The target is a DUF4398 domain-containing protein.

Target sequence: MPMAARTHFGLSRSALTRCAQWALVALLIVACSKPPKKDVVEQNLDLLEAVVRILEAGFSPEETLDALEAFEVETRQRRGALRASIRALGDKRQTKLENDHQDRLYDLTHRIAVAKGELEHRVQRKPELYRRFNRITGRF

Starting minibinder sequence: MSFLSILEKIEKNKNKNYVKVVAESIKGFPAKRKKHILIYLVLGGNPKKGKETIKELIKNGVSEKDLEEVEKELEKLIKKLEKE

Folding the sequences together gives this model.
Amino acid sequence: MPMAARTHFGLSRSALTRCAQWALVALLIVACSKPPKKDVVEQNLDLLEAVVRILEAGFSPEETLDALEAFEVETRQRRGALRASIRALGDKRQTKLENDHQDRLYDLTHRIAVAKGELEHRVQRKPELYRRFNRITGRF
Amino acid sequence: MSFLSILEKIEKNKNKNYVKVVAESIKGFPAKRKKHILIYLVLGGNPKKGKETIKELIKNGVSEKDLEEVEKELEKLIKKLEKE
Repeated sequence: MPMAARTHFGLSRSALTRCAQWALVALLIVACSKPPKKDVVEQNLDLLEAVVRILEAGFSPEETLDALEAFEVETRQRRGALRASIRALGDKRQTKLENDHQDRLYDLTHRIAVAKGELEHRVQRKPELYRRFNRITGRF
Repeated sequence: MSFLSILEKIEKNKNKNYVKVVAESIKGFPAKRKKHILIYLVLGGNPKKGKETIKELIKNGVSEKDLEEVEKELEKLIKKLEKE
């Protein structure tokens, strides 16, 4: 049987990218869901790292927004509970925990700033994507 | 105010001139902490806004020394985007 250039016929480029997006999102959700001994700031950094990894994955702007939106939906309840726990610490205790993790915190915030600026540049002339960008970055 | 709380407020107020509030909030912070807050504020938009933001920060009393690495990171981002 001739093996045509369509050996990946059942997996178009769009379908392969969507599979990769969902595999990445699922992996990141699992990585964030079992923090047995992590303090609440470290748990927050795990979620931030997942956002950074989605942004840095090399997908198109629309695919990146799809993945961020999926991650936001799947983690919404946990992120809300975590934010409440962090707020309950107060500024002094939260700052102490931030200092305990400061190298990681600074690395992730630098990476997210760069990646966010790149994504904004790529979507700013596409009104629908720019609206989604502004909405989703406000969630994280 | 904690580091992450400042970042959250930057995101929620990105359509306002929040530069003065950030400049005030970081007074007395260690230099490294100031640098990373300023990186987040300046790099979080297009390159033209980042340069304007640096000018506003200087007007609001942020030292040029605290902005030195921020300027380097902004120029690196601009160069990367020019290749697209």

All structures and binding effects here are computed predictions that would take experiments to confirm.

Does mutating the binder's Glu11 to Ala and Asn46 to Gly give a variant that outperforms the starting design? Yes, it is predicted to bind better. In helix 1, Glu11 gives up a salt bridge to target Lys116, and the small alanine rests against target Gly138. Loop residue 46 loses its hydrogen bond to target Gln124. Meanwhile, binder Leu4 reaches target Val41, and binder Tyr40 hydrogen-bonds to the backbone of target Phe140. Shorter side chains may allow a closer fit, though neither mutation can be credited alone. Both carry forward into the baseline, the best design so far.

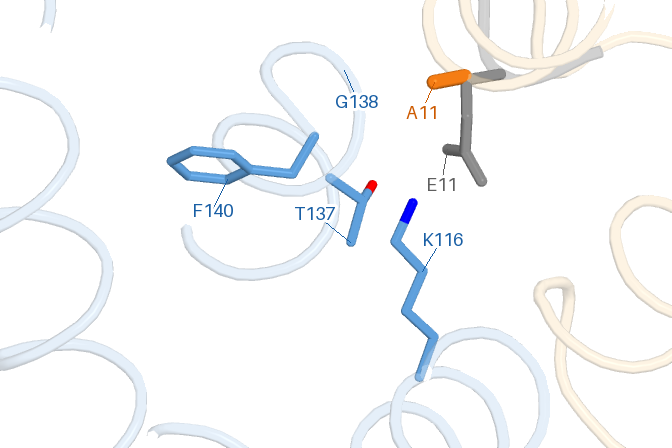
Glu11 to Ala, with the old side chain in gray, the new one in orange, and target Lys116, Thr137, Gly138 and Phe140 in blue. Each close-up shows one of several predicted models, with close polar atoms joined by dashes; only those that persist from model to model count as bonds in the text.

Is complex formation favoured or disfavoured by Glu8 to Trp and Gly44 to Ala in the binder? Strongly disfavoured, in the prediction. Glu8 in helix 1 forms salt bridges with target Arg83 and Arg87, whereas the bulky, neutral tryptophan finds no lasting partner. The binder shifts position, taking residue 44 of helix 3 from beside target Lys116 to the fringe of target Ala20. Either mutation could be responsible, and the baseline stays.

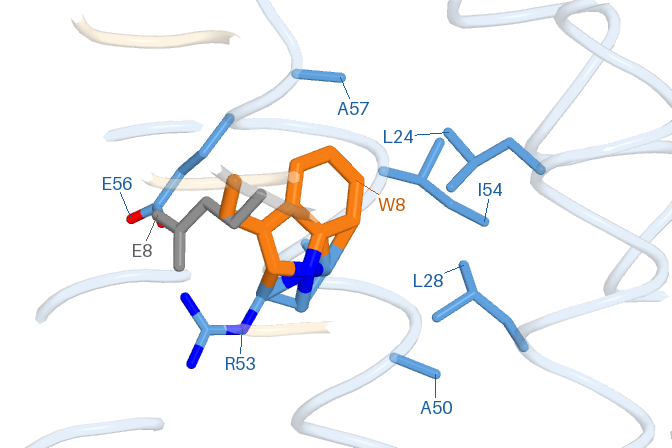
Glu8 to Trp near target Leu24, Arg53 and Ile54, with the baseline laid onto the variant's pose.

What happens to affinity when Ala11 to His, Lys12 to Leu and Glu73 to Asn enter the binder? Predicted affinity falls sharply. In the baseline, Ala11 lies against target Gly138, Lys12 sits near the similarly charged target Arg87, and Glu73 in helix 5 hydrogen-bonds to target His110. Neutral asparagine might be a poorer partner for that histidine, but the variant cannot be placed reliably, so the cause stays open. None of the three is kept.

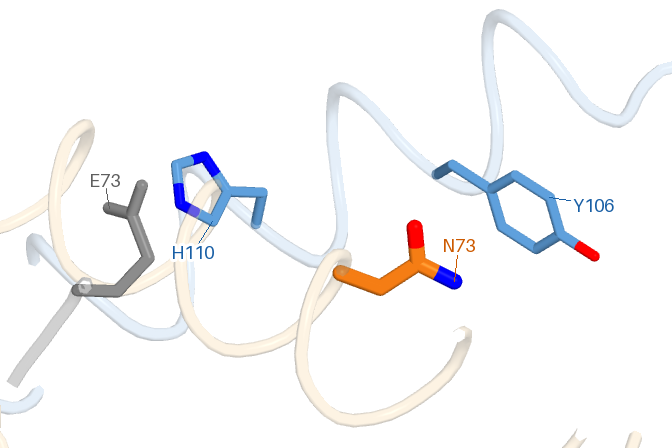
Glu73 to Asn near target Tyr106 and His110, overlaid on the baseline's pose.

Do Ala11 to Asn, Lys14 to Arg and Arg33 to Leu make a better, worse or equivalent binder? A roughly equivalent one, as modelled. Asn11 hydrogen-bonds to target Lys116 and the backbone of target Phe140, while Arg14 in the following loop leans on target Thr137. In helix 3, residue 33 trades a hydrogen bond to target Asn99 for nonpolar contact with target Tyr106. The new contacts bring no clear net gain, and the baseline is unchanged.

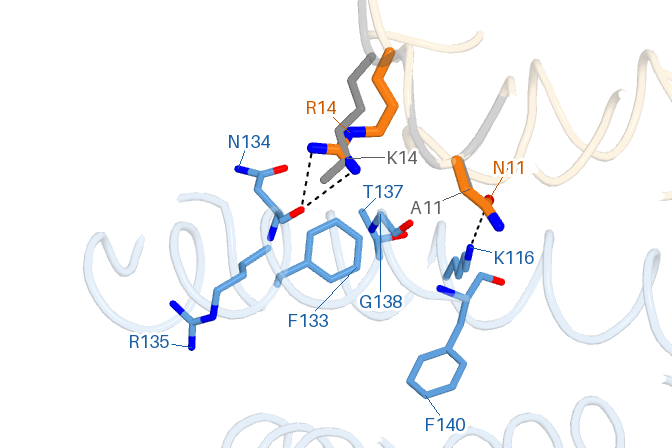
Ala11 to Asn and Lys14 to Arg, with target Lys116, Thr137, Gly138 and Phe140.

Do the binder mutations Leu4 to Ala and Glu84 to Lys weaken or strengthen binding? They are predicted to weaken it. Leu4 in helix 1 nestles among target Val41, Glu98 and Leu105, while alanine retains only the backbone hydrogen bond to Glu98. Binder Leu7 also loses hold of target Thr109. At the binder's C terminus, reversing the charge removes a salt bridge to target Arg122. Lost packing and lost charge pairing may both contribute, and neither mutation is kept.

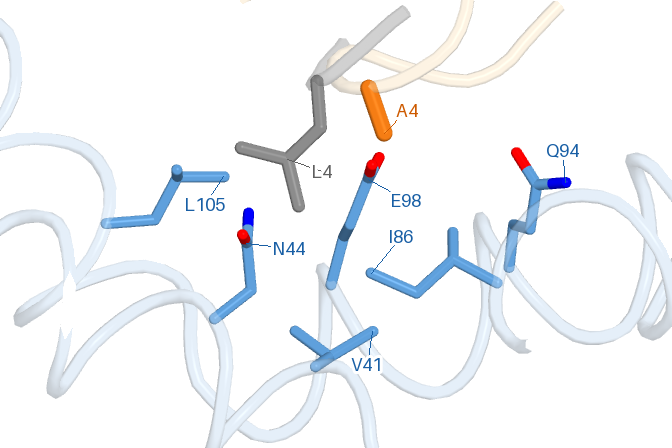
Leu4 to Ala, with target Val41, Glu98 and Leu105.

Does a binder with Lys14 to Leu, His36 to Lys and Lys80 to Phe outperform the baseline? No, it is predicted to underperform by a wide margin. In the baseline, Lys14 only grazes the target, His36 in helix 3 lies against target Tyr106, and Lys80 in helix 5 forms a salt bridge with target Glu118. Phenylalanine cannot supply that charge, a plausible cost, but there is no dependable model of the new complex to check. The baseline stands.

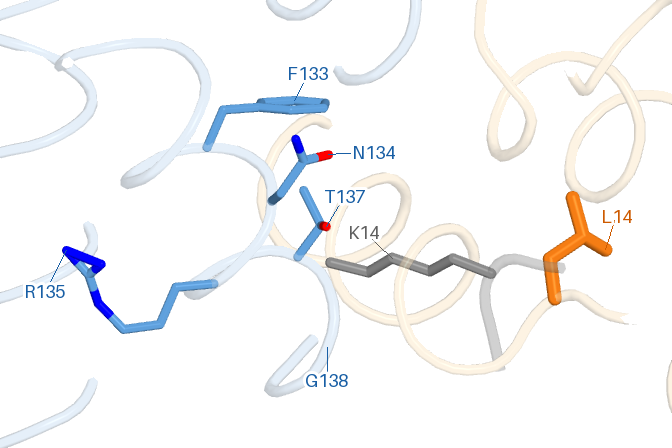
Lys14 to Leu near target Phe133, Asn134 and Thr137, overlaid on the baseline's pose.

Is complex formation favoured or disfavoured by Leu7 to Pro, Ala11 to Ser and Tyr40 to His in the binder? It is computed to be heavily disfavoured. Tyr40 in helix 3 touches target Thr109 and Ile112 and hydrogen-bonds to target Lys116 and the Phe140 backbone. The shorter histidine touches Thr109 and Ala113 but makes neither bond. Residue 7 swaps target Thr109 for Phe140, and Ser11 only brushes target Gly138. Proline, lacking a backbone NH, may also distort helix 1, where Leu4 loses contact with target Leu105. All three mutations are dropped.

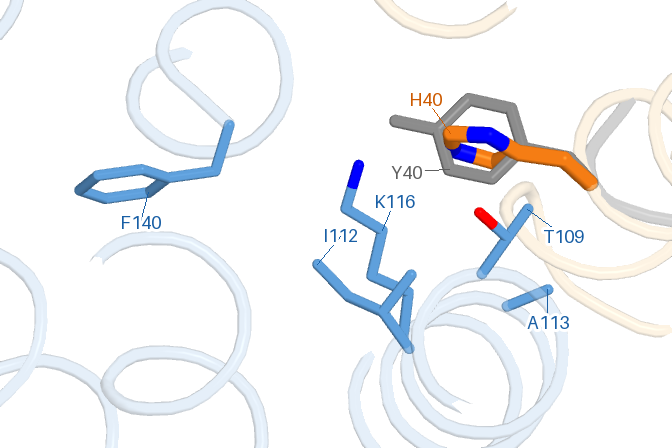
Tyr40 to His, with target Thr109, Ile112, Ala113, Lys116 and Phe140.

What happens to affinity when the binder takes Leu4 to Met and Glu8 to Ala? Predicted affinity holds about steady. Methionine, also large and hydrophobic, keeps leucine's contacts and adds target Asn44. Ala8 gives up the salt bridges to target Arg83 and Arg87. Either those bridges contribute little, or gains elsewhere offset their loss. The baseline keeps Leu4 and Glu8.

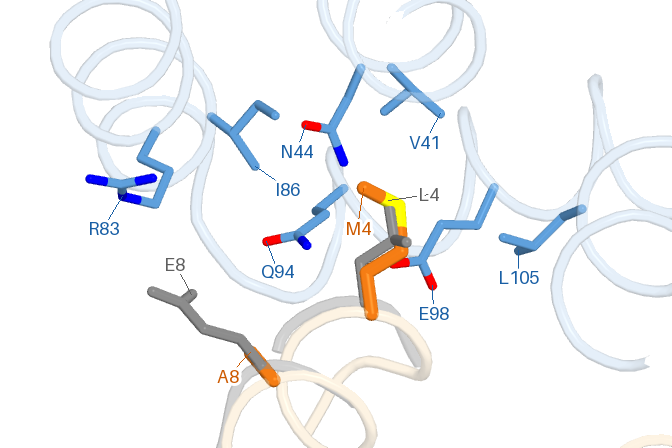
Leu4 to Met and Glu8 to Ala, with target Val41, Asn44, Arg83 and Leu105.

Do Ser5 to Asp, Gly44 to Ser and Lys48 to Glu make a better, worse or equivalent binder? A better one, by prediction. Lys48 has no stable target partner, but glutamate in this loop hydrogen-bonds to target His121 and Gln124. Ser44 rests against target Lys116, which glycine hardly reaches. Asp5 in helix 1 hydrogen-bonds to target Gln94, despite lying near the negative target Asp91. Elsewhere, binder Lys14 gains a salt bridge to target Glu120, while binder Leu4 leaves target Val41. The new polar contacts plausibly outweigh the losses, and all three mutations join the baseline.

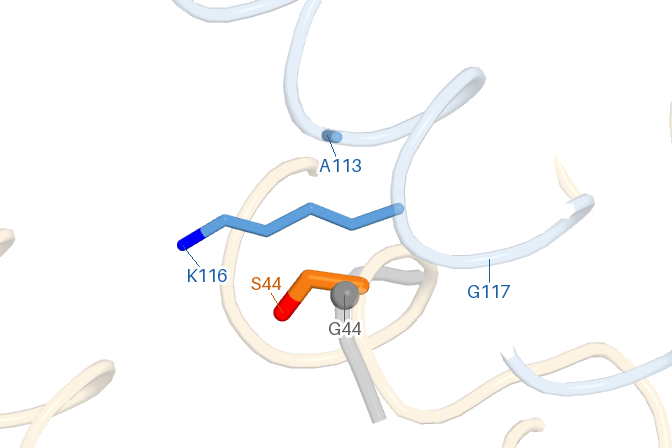
Gly44 to Ser, with target Ala113, Lys116 and Gly117.

Does a binder with His36 to Phe and Lys49 to Ile outperform this new baseline? No, its predicted binding is far poorer. The binder settles differently, with Phe36 against target Ala26, whereas His36 meets target Tyr106. Binder Lys14 loses its links to target Glu120 and Asn134. Residue 49 in helix 4 has no lasting target contact in either form. The added hydrophobic surface may encourage the other placement. Neither mutation is kept.

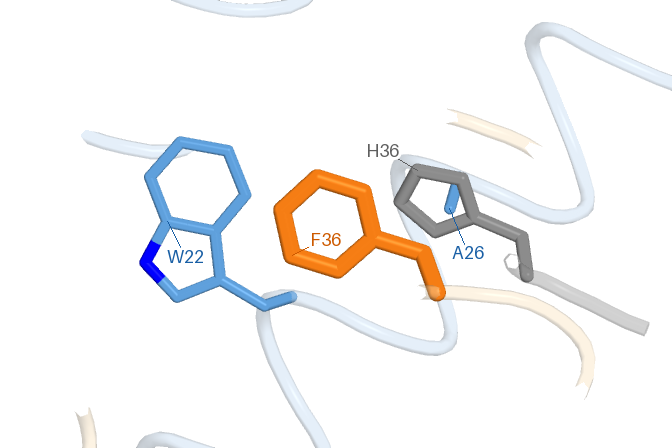
His36 to Phe near target Trp22 and Ala26, with the baseline laid onto the variant's pose.

Is complex formation favoured or disfavoured by Leu7 to Phe and Leu43 to Phe in the binder? Disfavoured, as modelled. Phe7 keeps target Thr109 and adds target Leu48 and Ile112, while Phe43 in helix 3 keeps target Ala113 and adds Val114. However, binder Tyr40, Ser44 and Pro47 lose their packing with target Thr109, Lys116 and His121, respectively. The larger rings may prop their neighbours away from the surface. Both leucines stay.

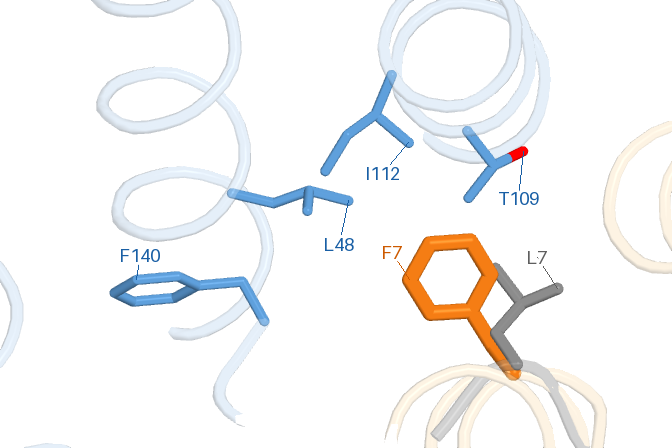
Leu7 to Phe, with target Leu48, Thr109, Ile112 and Phe140.

What happens to affinity when Lys14 to Tyr, Asn15 to His and Pro47 to Glu enter the binder's loops? Computed affinity drops steeply. In the baseline, Lys14 pairs with target Glu120 and hydrogen-bonds to target Asn134, which Asn15 merely skims, and Pro47 rests on target His121. Tyrosine cannot form the salt bridge, and removing proline may loosen its loop. With the variant's placement uncertain, these remain guesses. The baseline is retained.

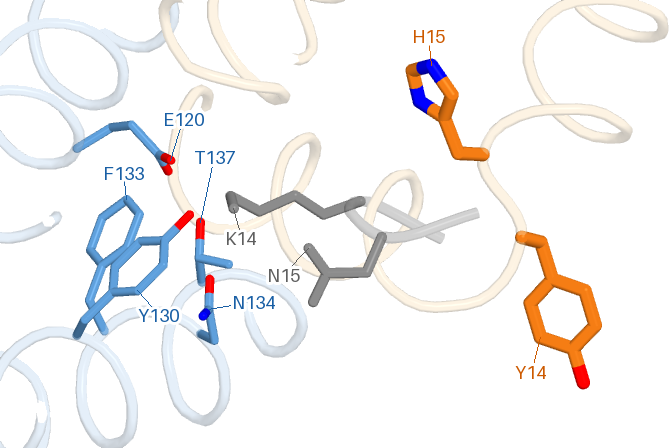
Lys14 to Tyr and Asn15 to His near target Glu120, Asn134 and Thr137, overlaid on the baseline's pose.

Do Tyr40 to Arg, Leu43 to Lys and Leu77 to Ile make a better, worse or equivalent binder? A much worse one, in the prediction. Tyr40 and Leu43 cover the uncharged patch of target Thr109, Ile112 and Ala113, and Leu77 in helix 5 touches target Glu118. Positive charges probably suit that patch poorly, especially beside target Lys116, although no reliable arrangement of the variant emerges to confirm this. The mutations are discarded.

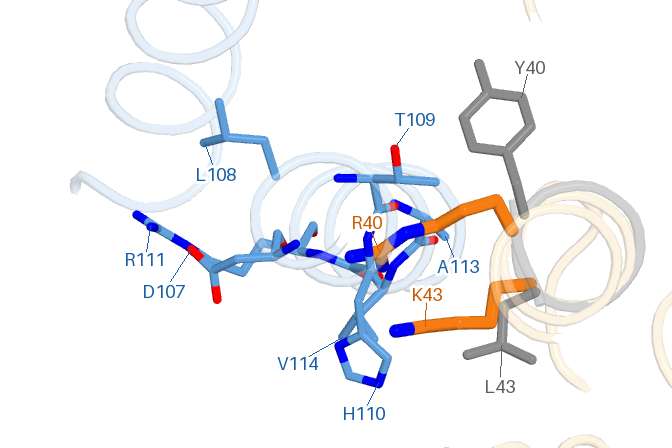
Tyr40 to Arg and Leu43 to Lys near target Thr109, His110 and Ala113, overlaid on the baseline's pose.

Do Arg33 to Val, Tyr40 to Trp and Glu48 to Asn in the binder weaken or strengthen binding? They are expected to weaken it greatly. The binder moves, and none of the new residues holds a target contact. Arg33 has little to lose, but the packing and hydrogen bonds of Tyr40 and Glu48 disappear. Tryptophan is larger than tyrosine and lacks its hydroxyl, so an aromatic ring alone may not suffice, though this round does not isolate it. The baseline stays.

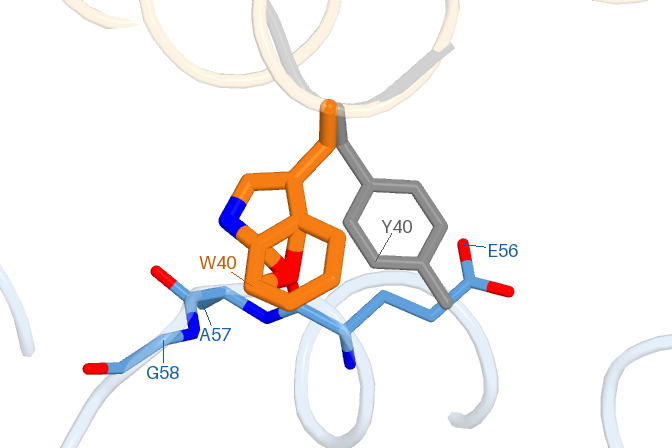
Tyr40 to Trp near target Glu56, Ala57 and Gly58, with the baseline laid onto the variant's pose.

Does a binder with Phe3 to Met, Ala11 to His and Tyr40 to Lys outperform the baseline? No, it is predicted to fall far short. Met3 in helix 1 keeps target Leu105 and Tyr106 but loses Thr109. Lys40 loses target Ile112 and Ala113 and puts a positive charge beside target Lys116 in place of a hydrogen bond. His11 gains hydrogen bonds to target Lys116 and the Phe140 backbone, apparently too little to compensate. Nothing carries forward from this round.

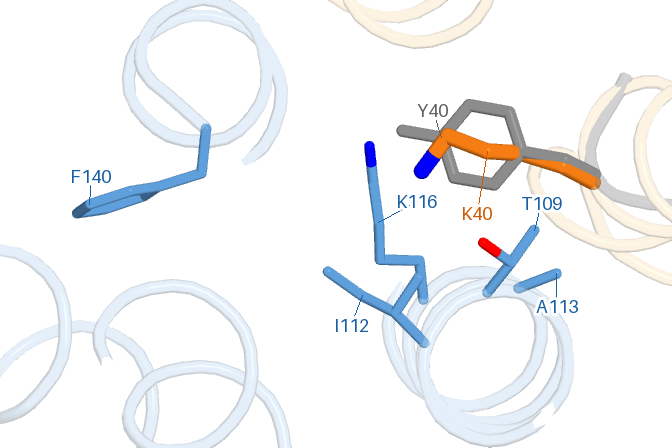
Tyr40 to Lys, with target Thr109, Ile112, Ala113 and Lys116.

Is complex formation favoured or disfavoured by Lys32 to Leu and Arg33 to Ile in the binder's helix 3? Strongly disfavoured, by computation. In the baseline, Lys32 lies against target Tyr106, while Arg33 makes only glancing contact. The variant has no trustworthy placement, and these modest contacts do not explain so large a drop. Neither mutation is kept.

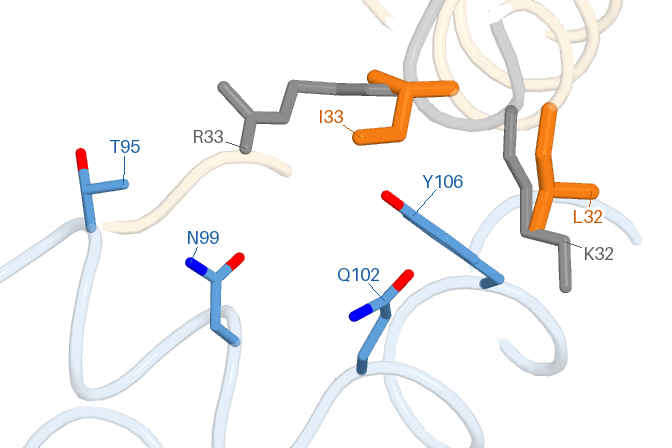
Lys32 to Leu and Arg33 to Ile near target Thr95, Asn99 and Tyr106, overlaid on the baseline's pose.

The best design overall comes from the ninth round and is predicted to bind far better than the start, with a confidently modelled interface. It carries Ser5 to Asp, Glu11 to Ala, Gly44 to Ser, Asn46 to Gly and Lys48 to Glu.

Final sequence: MSFLDILEKIAKNKNKNYVKVVAESIKGFPAKRKKHILIYLVLSGGPEKGKETIKELIKNGVSEKDLEEVEKELEKLIKKLEKE

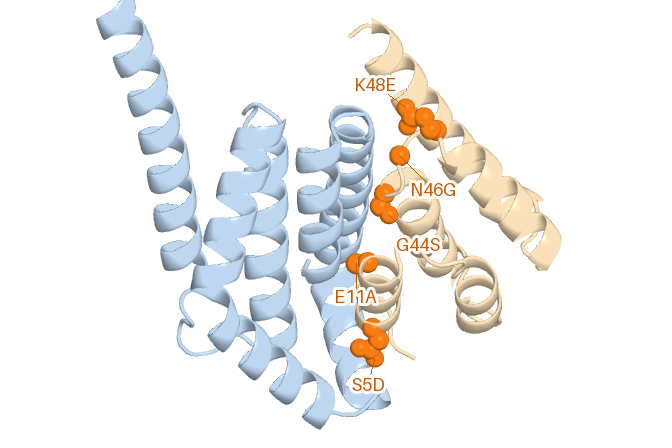
The final complex, with the target in pale blue, the binder in pale orange and side chains that differ from the start as orange spheres.

Since every round combines mutations, preferences at single positions are inferences. The predictions favour hydrophobic binder residues along the target helix from Leu105 to Ala113: Phe3, leucine or methionine at 4, Leu7, Leu43 and Tyr40. That tyrosine combines ring packing with a hydrogen bond to target Lys116, and every variant replacing it fares far worse. Nearby, the predictions favour small binder residues in Ala11, Ser44 and Gly46.

Around this core, the favoured design pairs binder Asp5 with target Gln94, binder Lys14 with target Glu120, and binder Glu48 with target His121 and Gln124. It keeps binder Lys32 and His36 against target Tyr106, and binder Glu73, Lys80 and Glu84 opposite target His110, Glu118 and Arg122, respectively. The predictions argue against positive charge at binder positions 40 and 43, a small residue at 4, proline at 7, paired phenylalanines at 7 and 43, and hydrophobic replacements for Lys32, His36 or Lys80. Extra contacts at a mutated residue are not enough on their own to improve predicted binding.